# A nanobody against a glycosyl hydrolase family 31 protein

Our target is a bacterial glycosyl hydrolase family 31 C-terminal domain-containing protein.

Target sequence: MAHLHEQFSATILQLANESAHTGESIVRHMDYVFPHLGYANIKDQFMLGDSILVAPVLAQGAVTKTIHFPAGNWQGDDGSVVIGPKIAVVNAPIERLPWYRRLK

Starting nanobody, numbered sequentially along the chain: EVQLQESGGGLVQAGGSLRLSCAASGSISSFDLLGWYRQAPGKQREVVAVINLGRYTFYVDSVKGRFTISRDNAKNTVYLQMNSLKPEDTAVYYCNVQSFGPGRINEWGKGTLVTVSS

Structure prediction before any mutation:
């Protein structure tokens, strides 16, 4: 799991660099990837491409995060698996950026 | 539209410190990504550090443990504290801000020169 955190950090830096220089964004709104599921007003989750869900903790001091998972099996940066569709509360200790990869 | 003004560059001896500031103009929404980038002579502009949605920071390996990105929400300003500077850190430093919602924002400052002498 340490490899997943290191790979994700490199991915974020690469994406920031690419989007800053090209003007194109691979960061997508939840409703773009998963239309017609009531996600249009979600502002604290987004997708990287079609398969990585990122849910930053915005509330200062929070150690949990409520996440809207679309249908599918979602493997988290913490090694957990969440089966959607559902709304789940996950642990988000200090310095964790919750992210989940969609499994096949 | 947002405009960005960098400050704090200059000449510093190796081992020294500088603090860069990037002030955003006007009333603006929270940005999704704020970052510092640098361009050494004859090289491409490259990412140095990024801060994401309040508390998440990411650094390229060459600056980890030496540079700190931070944000002052009251001043709409992002900072780069640069410690233990090396001649290899010599570059023009640019700030960049991005918002990914409707009305996508991707704005660059004009840059501030940092020169690290041996």
């Amino acid at each position: 799991m340490a490899h997943l955190h290191e790979q994700f950090s490199a991915t974020i830096l690469q994406l920031a660099n690419e989007s800053a220089h090209t003007g194109e964004s691979i960061v997508r709104h939840m409703d773009y990837v998963f239309p017609h599921l009531g996600y249009a007003n979600i502002k604290d989750q987004f997708m990287l491409g079609d398969s990585i869900l990122v849910a930053p903790v915005l509330a200062q001091g929070a150690v949990t995060k409520t996440i809207h998972f679309p249908a599918g099996n979602w493997q988290g940066d913490d090694g957990s698996v969440v089966i959607g569709p559902k709304i789940a509360v996950v642990n988000a200790p200090i310095e964790r950026l919750p992210w989940y990869r969609r499994l096949k | 539209e947002v405009q960005l003004q960098e400050s704090g560059g200059g000449l510093v001896q190796a081992g020294g410190s500088l603090r860069l500031s990037c002030a955003a103009s006007g009333s603006i929404s929270s940005f999704d990504l704020l970052g510092w980038y640098r361009q050494a002579p004859g090289k491409q502009r490259e990412v140095v550090a990024v801060i994401n949605l309040g508390r998440y920071t990411f650094y390229v390996d060459s600056v980890k443990g030496r540079f700190t990105i931070s944000r002052d929400n009251a001043k709409n300003t992002v900072y780069l504290q640069m410690n233990s500077l090396k001649p290899e850190d010599t570059a023009v430093y640019y700030c960049n801000v991005q918002s990914f919602g409707p009305g996508r924002i991707n704005e660059w400052g004009k840059g501030t020169l940092v020169t690290v002498s041996s």

Every structure here, and every gain, loss or tie, is computed rather than measured.

## 1. Y56N

We begin with Y56N in CDR2, which is expected to reduce affinity. The binder's Tyr56 rests against target Pro56, Arg96 and Leu97 and hydrogen-bonds to the backbone of Val57 and Arg96. With asparagine, the nanobody cannot be placed reliably, perhaps because the shorter, polar side chain covers less of that patch.

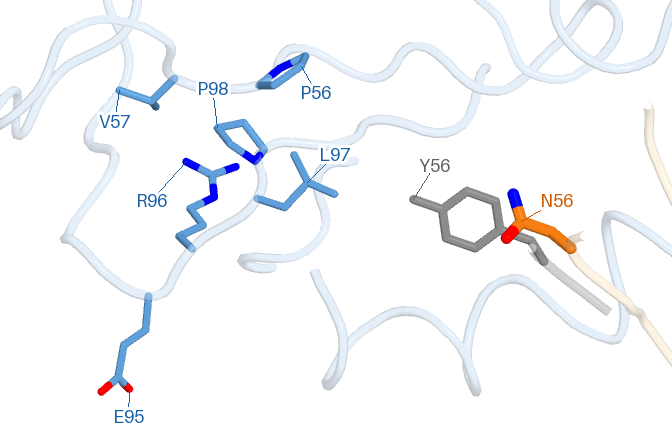
Y56N near target Pro56, Val57, Arg96 and Leu97, with the old side chain gray, the new one orange and target residues blue. Only one of the repeated predictions is pictured each time, with dashes for its possible hydrogen bonds; a bond that most other predictions lack is treated as absent in the text.

## 2. L33N, L53V, Y56W

This mutant is expected to be a weaker binder. The changes disturb CDR1 Leu33 on target Ala16, CDR2 Leu53 on target Pro56 and Leu58, and the Tyr56 patch again. No dependable pose emerges, so we cannot assign blame.

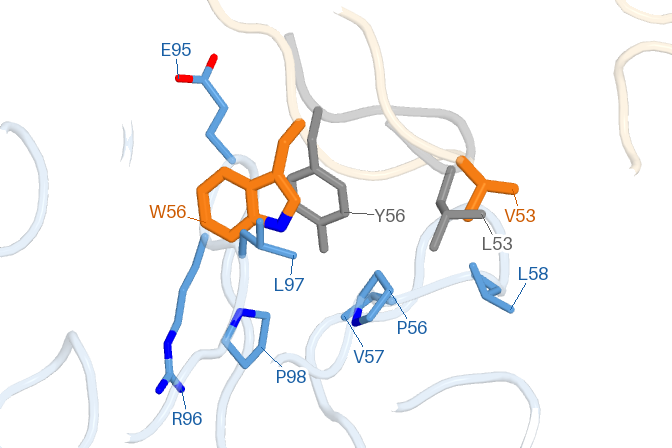
Y56W and L53V laid onto the earlier pose, near target Pro56, Leu58 and Leu97.

## 3. V50S

For V50S in CDR2, we expect reduced affinity. Valine only grazes target Leu13 and Ala16, yet serine leaves the pose uncertain. Such light contact hardly explains the loss.

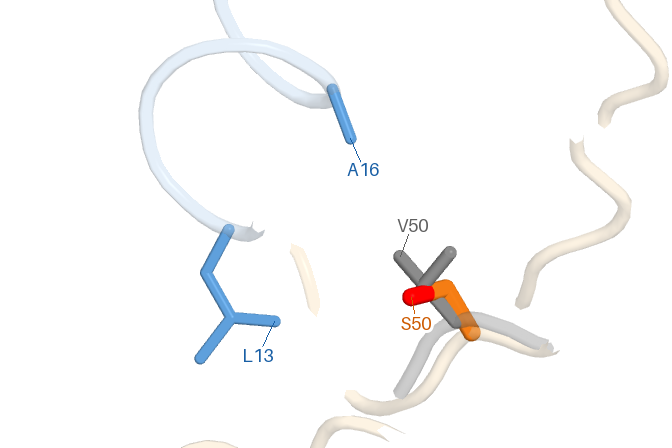
V50S laid onto the earlier pose, beside target Leu13 and Ala16.

## 4. F100L

F100L, in CDR3, is expected to enhance affinity greatly. Phenylalanine touches only target Val27, while leucine also reaches Arg28, His29 and Phe46. The whole pose shifts: binder Leu33 gains target Ile26 and Val27, while framework hydrogen bonds to target Ala16 and His21 disappear. The benefit may come from this reseating more than from leucine itself. This becomes the best design so far.

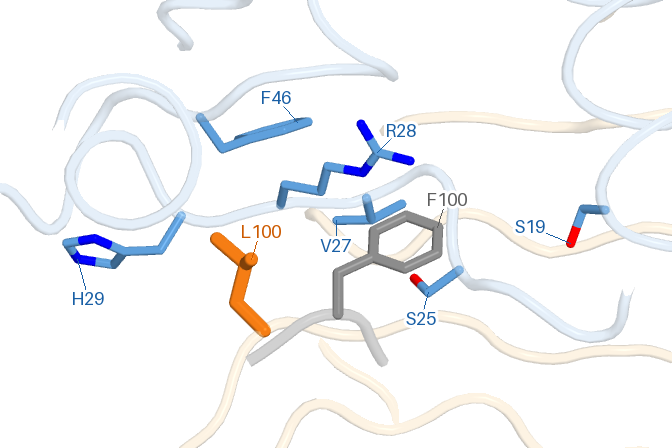
F100L with target Val27, Arg28, His29 and Phe46.

## 5. D32Y, L53F, G103P

Together, these changes are expected to leave affinity about the same. In CDR1, Tyr32 finds target Val27 and Phe46, where aspartate had no steady partner. Binder Phe53 keeps leucine's contact with target Leu97, and CDR3 position 103 stays uninvolved. Binder Phe31 and Leu33 lose contacts, possibly offsetting the gain. We keep none of these changes.

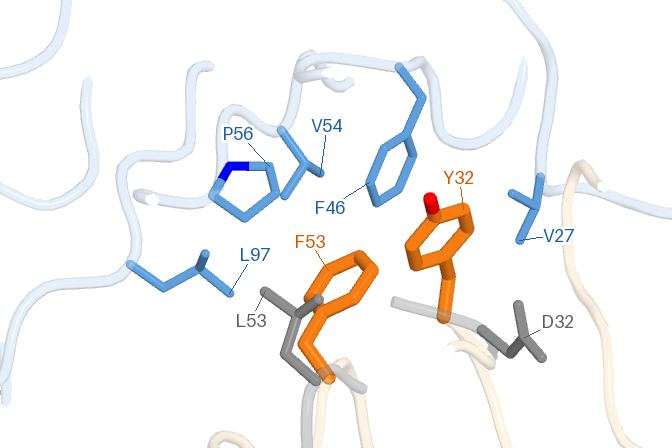
L53F and D32Y near target Val27, Phe46 and Leu97.

## 6. Q98E, L100F, G101R

This CDR3 mutant is expected to be a stronger binder. Glu98 gives up glutamine's hydrogen bonds to target Ser19 and Ser25, keeps those to the backbone of Ile26 and Val27, and now nestles against Ile26. Phe100 trades target Arg28 for Lys43, while Arg101 brushes a surface glycine did not reach. Binder Asn106 also gains a hydrogen bond to target Ser25. No single change can claim the credit, and all three go forward.

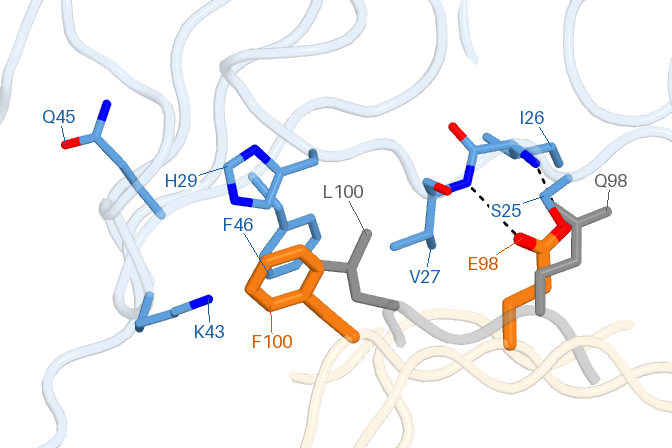
Q98E and L100F near target Ser25, Ile26, Val27, Lys43 and Phe46.

## 7. F31Y, E98Q, R101G

Here we expect a much weaker binder, and the model offers no trustworthy pose. CDR1 Phe31 has no steady contact to lose. The other changes undo Glu98 and Arg101 while keeping Phe100, hinting that the CDR3 residues depend on one another, though Tyr31 could also be responsible.

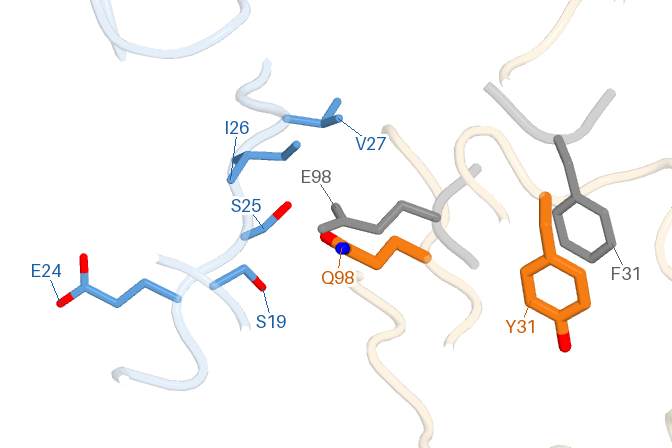
E98Q and F31Y, with target Ser19, Ser25, Ile26 and Val27.

## 8. I105R

I105R is expected to reduce affinity sharply. Ile105 in CDR3 makes no lasting target contact, yet arginine leaves the complex unresolved. The contacts give no explanation; perhaps isoleucine supports the loop's shape.

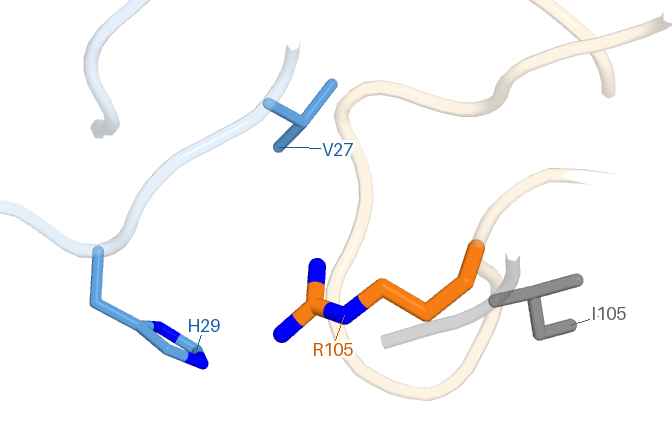
I105R with target Val27 and His29.

## 9. D32Y

On its own, in the updated design, D32Y is expected to enhance affinity. Aspartate meets only target Phe46, whereas tyrosine spreads across Val27, Phe46, Leu48, Val54 and Leu97. Covering this hydrophobic patch plausibly outweighs contacts lost by binder Tyr56 and Phe58. The ring reached less of it in mutant 5, so context seems to matter. We carry Tyr32 forward.

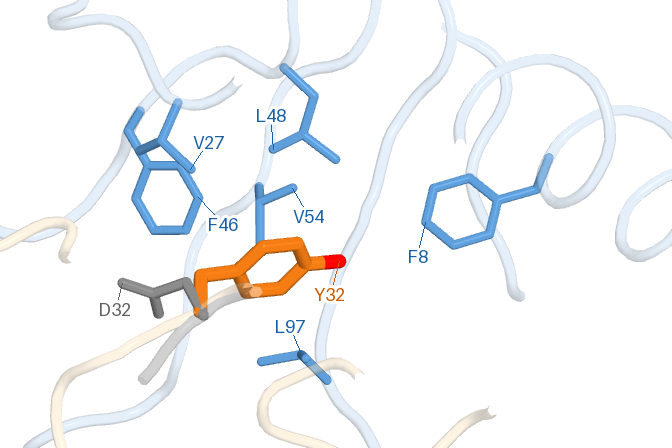
D32Y among target Val27, Phe46, Leu48, Val54 and Leu97.

## 10. Y32D, N52L, F58Y

These changes are expected to give a stronger binder. Back as aspartate, binder position 32 retains only target Val27. But in CDR2, Leu52 presses against target Phe8, Ile12, Phe46 and Leu48, where asparagine just skimmed Phe8 and Leu97. It appears to take over part of the hydrophobic patch, although it is never tested alone. Binder Tyr58 keeps phenylalanine's contacts with target Phe8, Ser9, Ile12 and Leu13. This is now the best design so far.

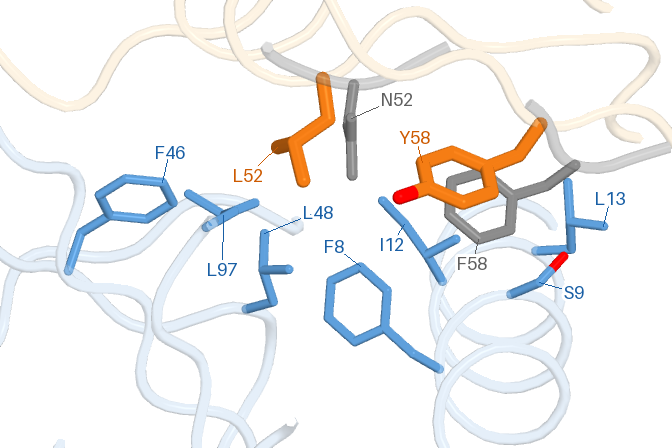
F58Y and N52L near target Phe8, Ile12, Leu13, Phe46 and Leu48.

## 11. L52Y, L53I, R101G

We expect this combination to reduce affinity substantially. Binder Tyr52 abandons leucine's partners for target Leu97, and Ile53 keeps Leu97 but loses Phe46 and Pro56. Neither arginine nor glycine at binder position 101 makes steady contact. Poorer fit in CDR2 is a plausible cause.

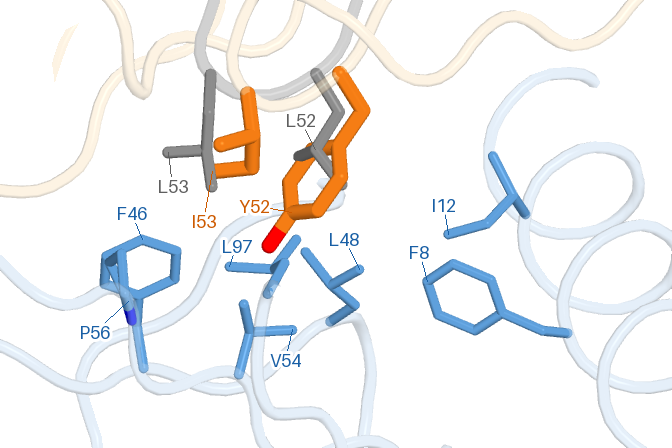
L52Y and L53I near target Phe8, Ile12, Phe46, Pro56 and Leu97.

## 12. Y59Q

Y59Q, in CDR2, is expected to be neutral. Both side chains only brush target Leu13, suggesting a peripheral position, although binder Val60 gains contact there. Tyr59 stays.

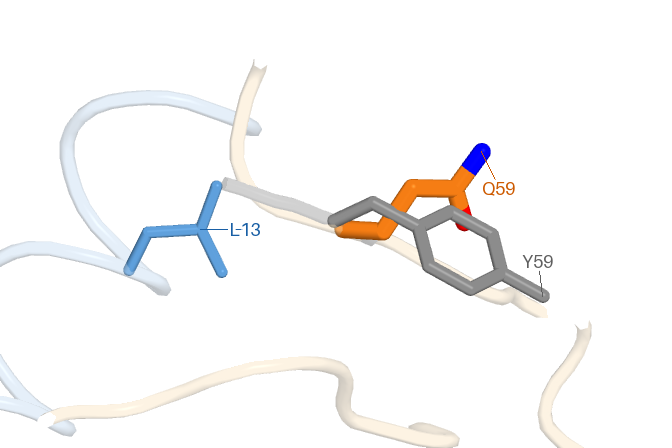
Y59Q beside target Leu13.

## 13. D32H, Y56F, F100Y

Predicted affinity is essentially unchanged for this mutant. Binder His32 adds target Phe46, and Phe56 rests on Leu97 just as tyrosine did. Binder Tyr100 keeps target Val27, His29 and Phe46 but loses Arg28 and Lys43. Similar rings seem to do similar work, and the best design so far stands.

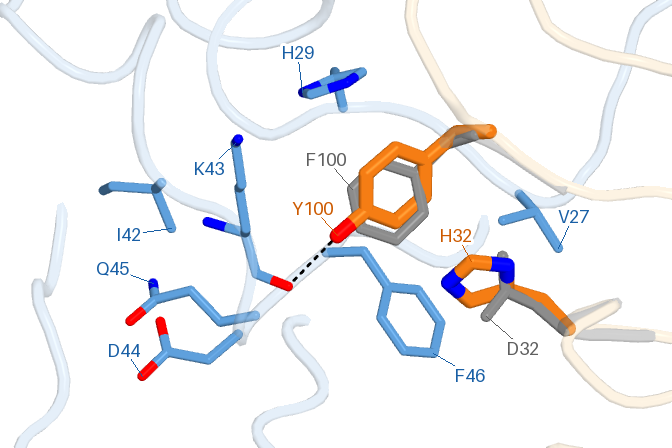
F100Y and D32H near target Val27, His29, Lys43 and Phe46.

## 14. L53Y, Y56I, E98L

This mutant is expected to be a far weaker binder, with no convincing placement. It alters both CDR2 residues lying on target Leu97. Leucine at binder position 98 also cannot make side-chain hydrogen bonds to the backbone of target Ile26 and Val27. Any of these could matter.

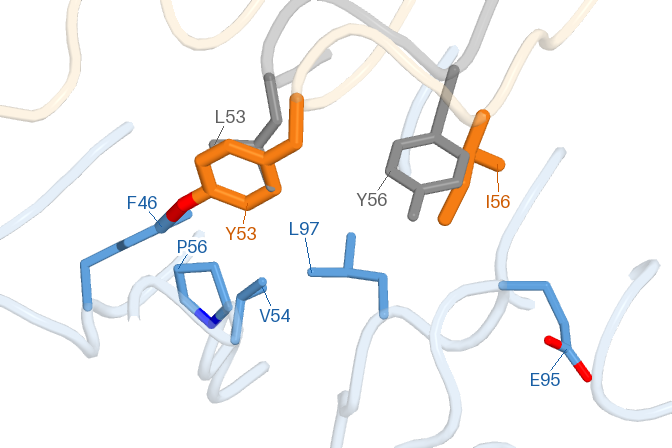
L53Y and Y56I near target Phe46, Pro56 and Leu97.

## 15. L52I, E98Q, F100H

A large reduction in affinity is expected here. Binder Ile52 leaves leucine's hydrophobic cluster for target Trp99. Gln98 keeps the backbone bonds and regains those to target Ser19 and Ser25. His100 bonds to the backbone of target Lys43 but loses Val27 and Arg28. The added hydrogen bonds apparently cannot make up for lost packing.

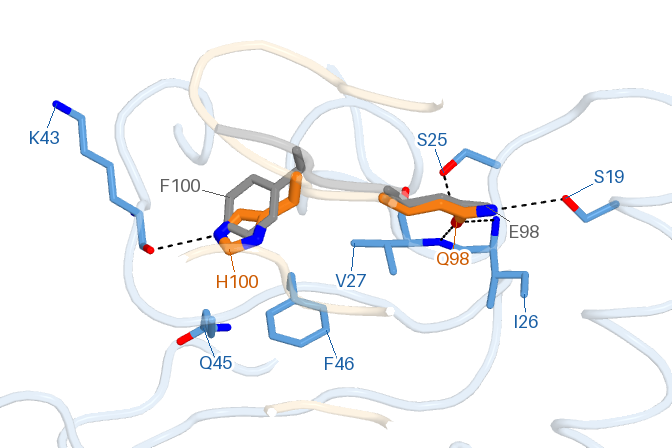
F100H and E98Q near target Ser19, Ser25, Val27, Lys43 and Phe46.

## 16. D32L, Y58M, R101E

These changes are expected to make little difference to affinity. Binder Leu32 adds target Phe46, and Glu101 forms a salt bridge with target Lys43 where arginine had no steady contact. But Met58 loses target Phe8, and binder Leu52 loses Ile12. Gains and losses may cancel, and we keep the previous design.

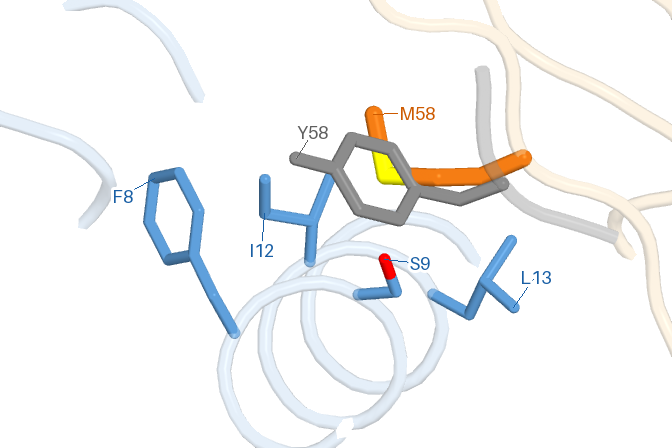
Y58M beside target Phe8, Ser9, Ile12 and Leu13.

## What this target wants

The overall best is mutant 10, which differs from the start by N52L, F58Y, Q98E and G101R. It has a confidently modelled interface and is expected to be a much stronger binder.

Final sequence: EVQLQESGGGLVQAGGSLRLSCAASGSISSFDLLGWYRQAPGKQREVVAVILLGRYTYYVDSVKGRFTISRDNAKNTVYLQMNSLKPEDTAVYYCNVESFRPGRINEWGKGTLVTVSS

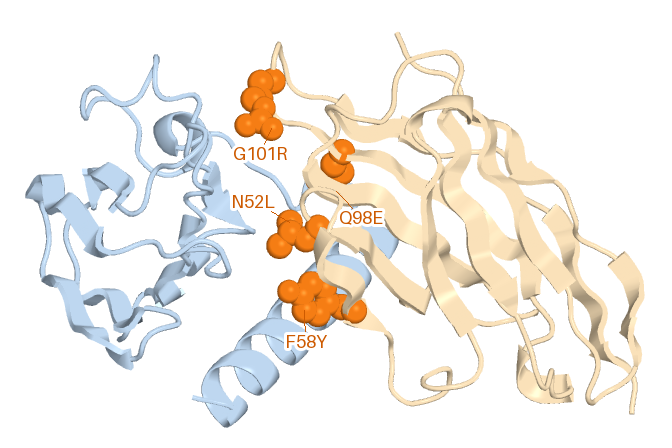
The final complex, with the target pale blue, the binder pale orange and side chains that differ from the start as orange spheres.

The predictions favor covering the target's hydrophobic patch around Phe46 and Leu48, with either binder Tyr32 or, in the best design, Leu52. Beside it, they favor Leu53 and an aromatic residue at 56 against target Leu97, and Tyr58 or Phe58 along the helix bearing Phe8, Ile12 and Leu13. Framework Tyr37, Arg45, Val47 and Trp108 continue the interface along target Leu13 to His21.

In CDR3, they favor a hydrogen-bonding side chain at 98, glutamate in the best design, facing the backbone of target Ile26 and Val27. Position 100 suits a large hydrophobic residue against target Val27, His29 and Phe46, while binder Arg104 and Asn106 bond to target Ser25.

Avoid Y56N, V50S and I105R, each predicted to weaken binding on its own. Be wary of replacing binder Leu52 or returning Arg101 to glycine, although that evidence comes only from combined changes.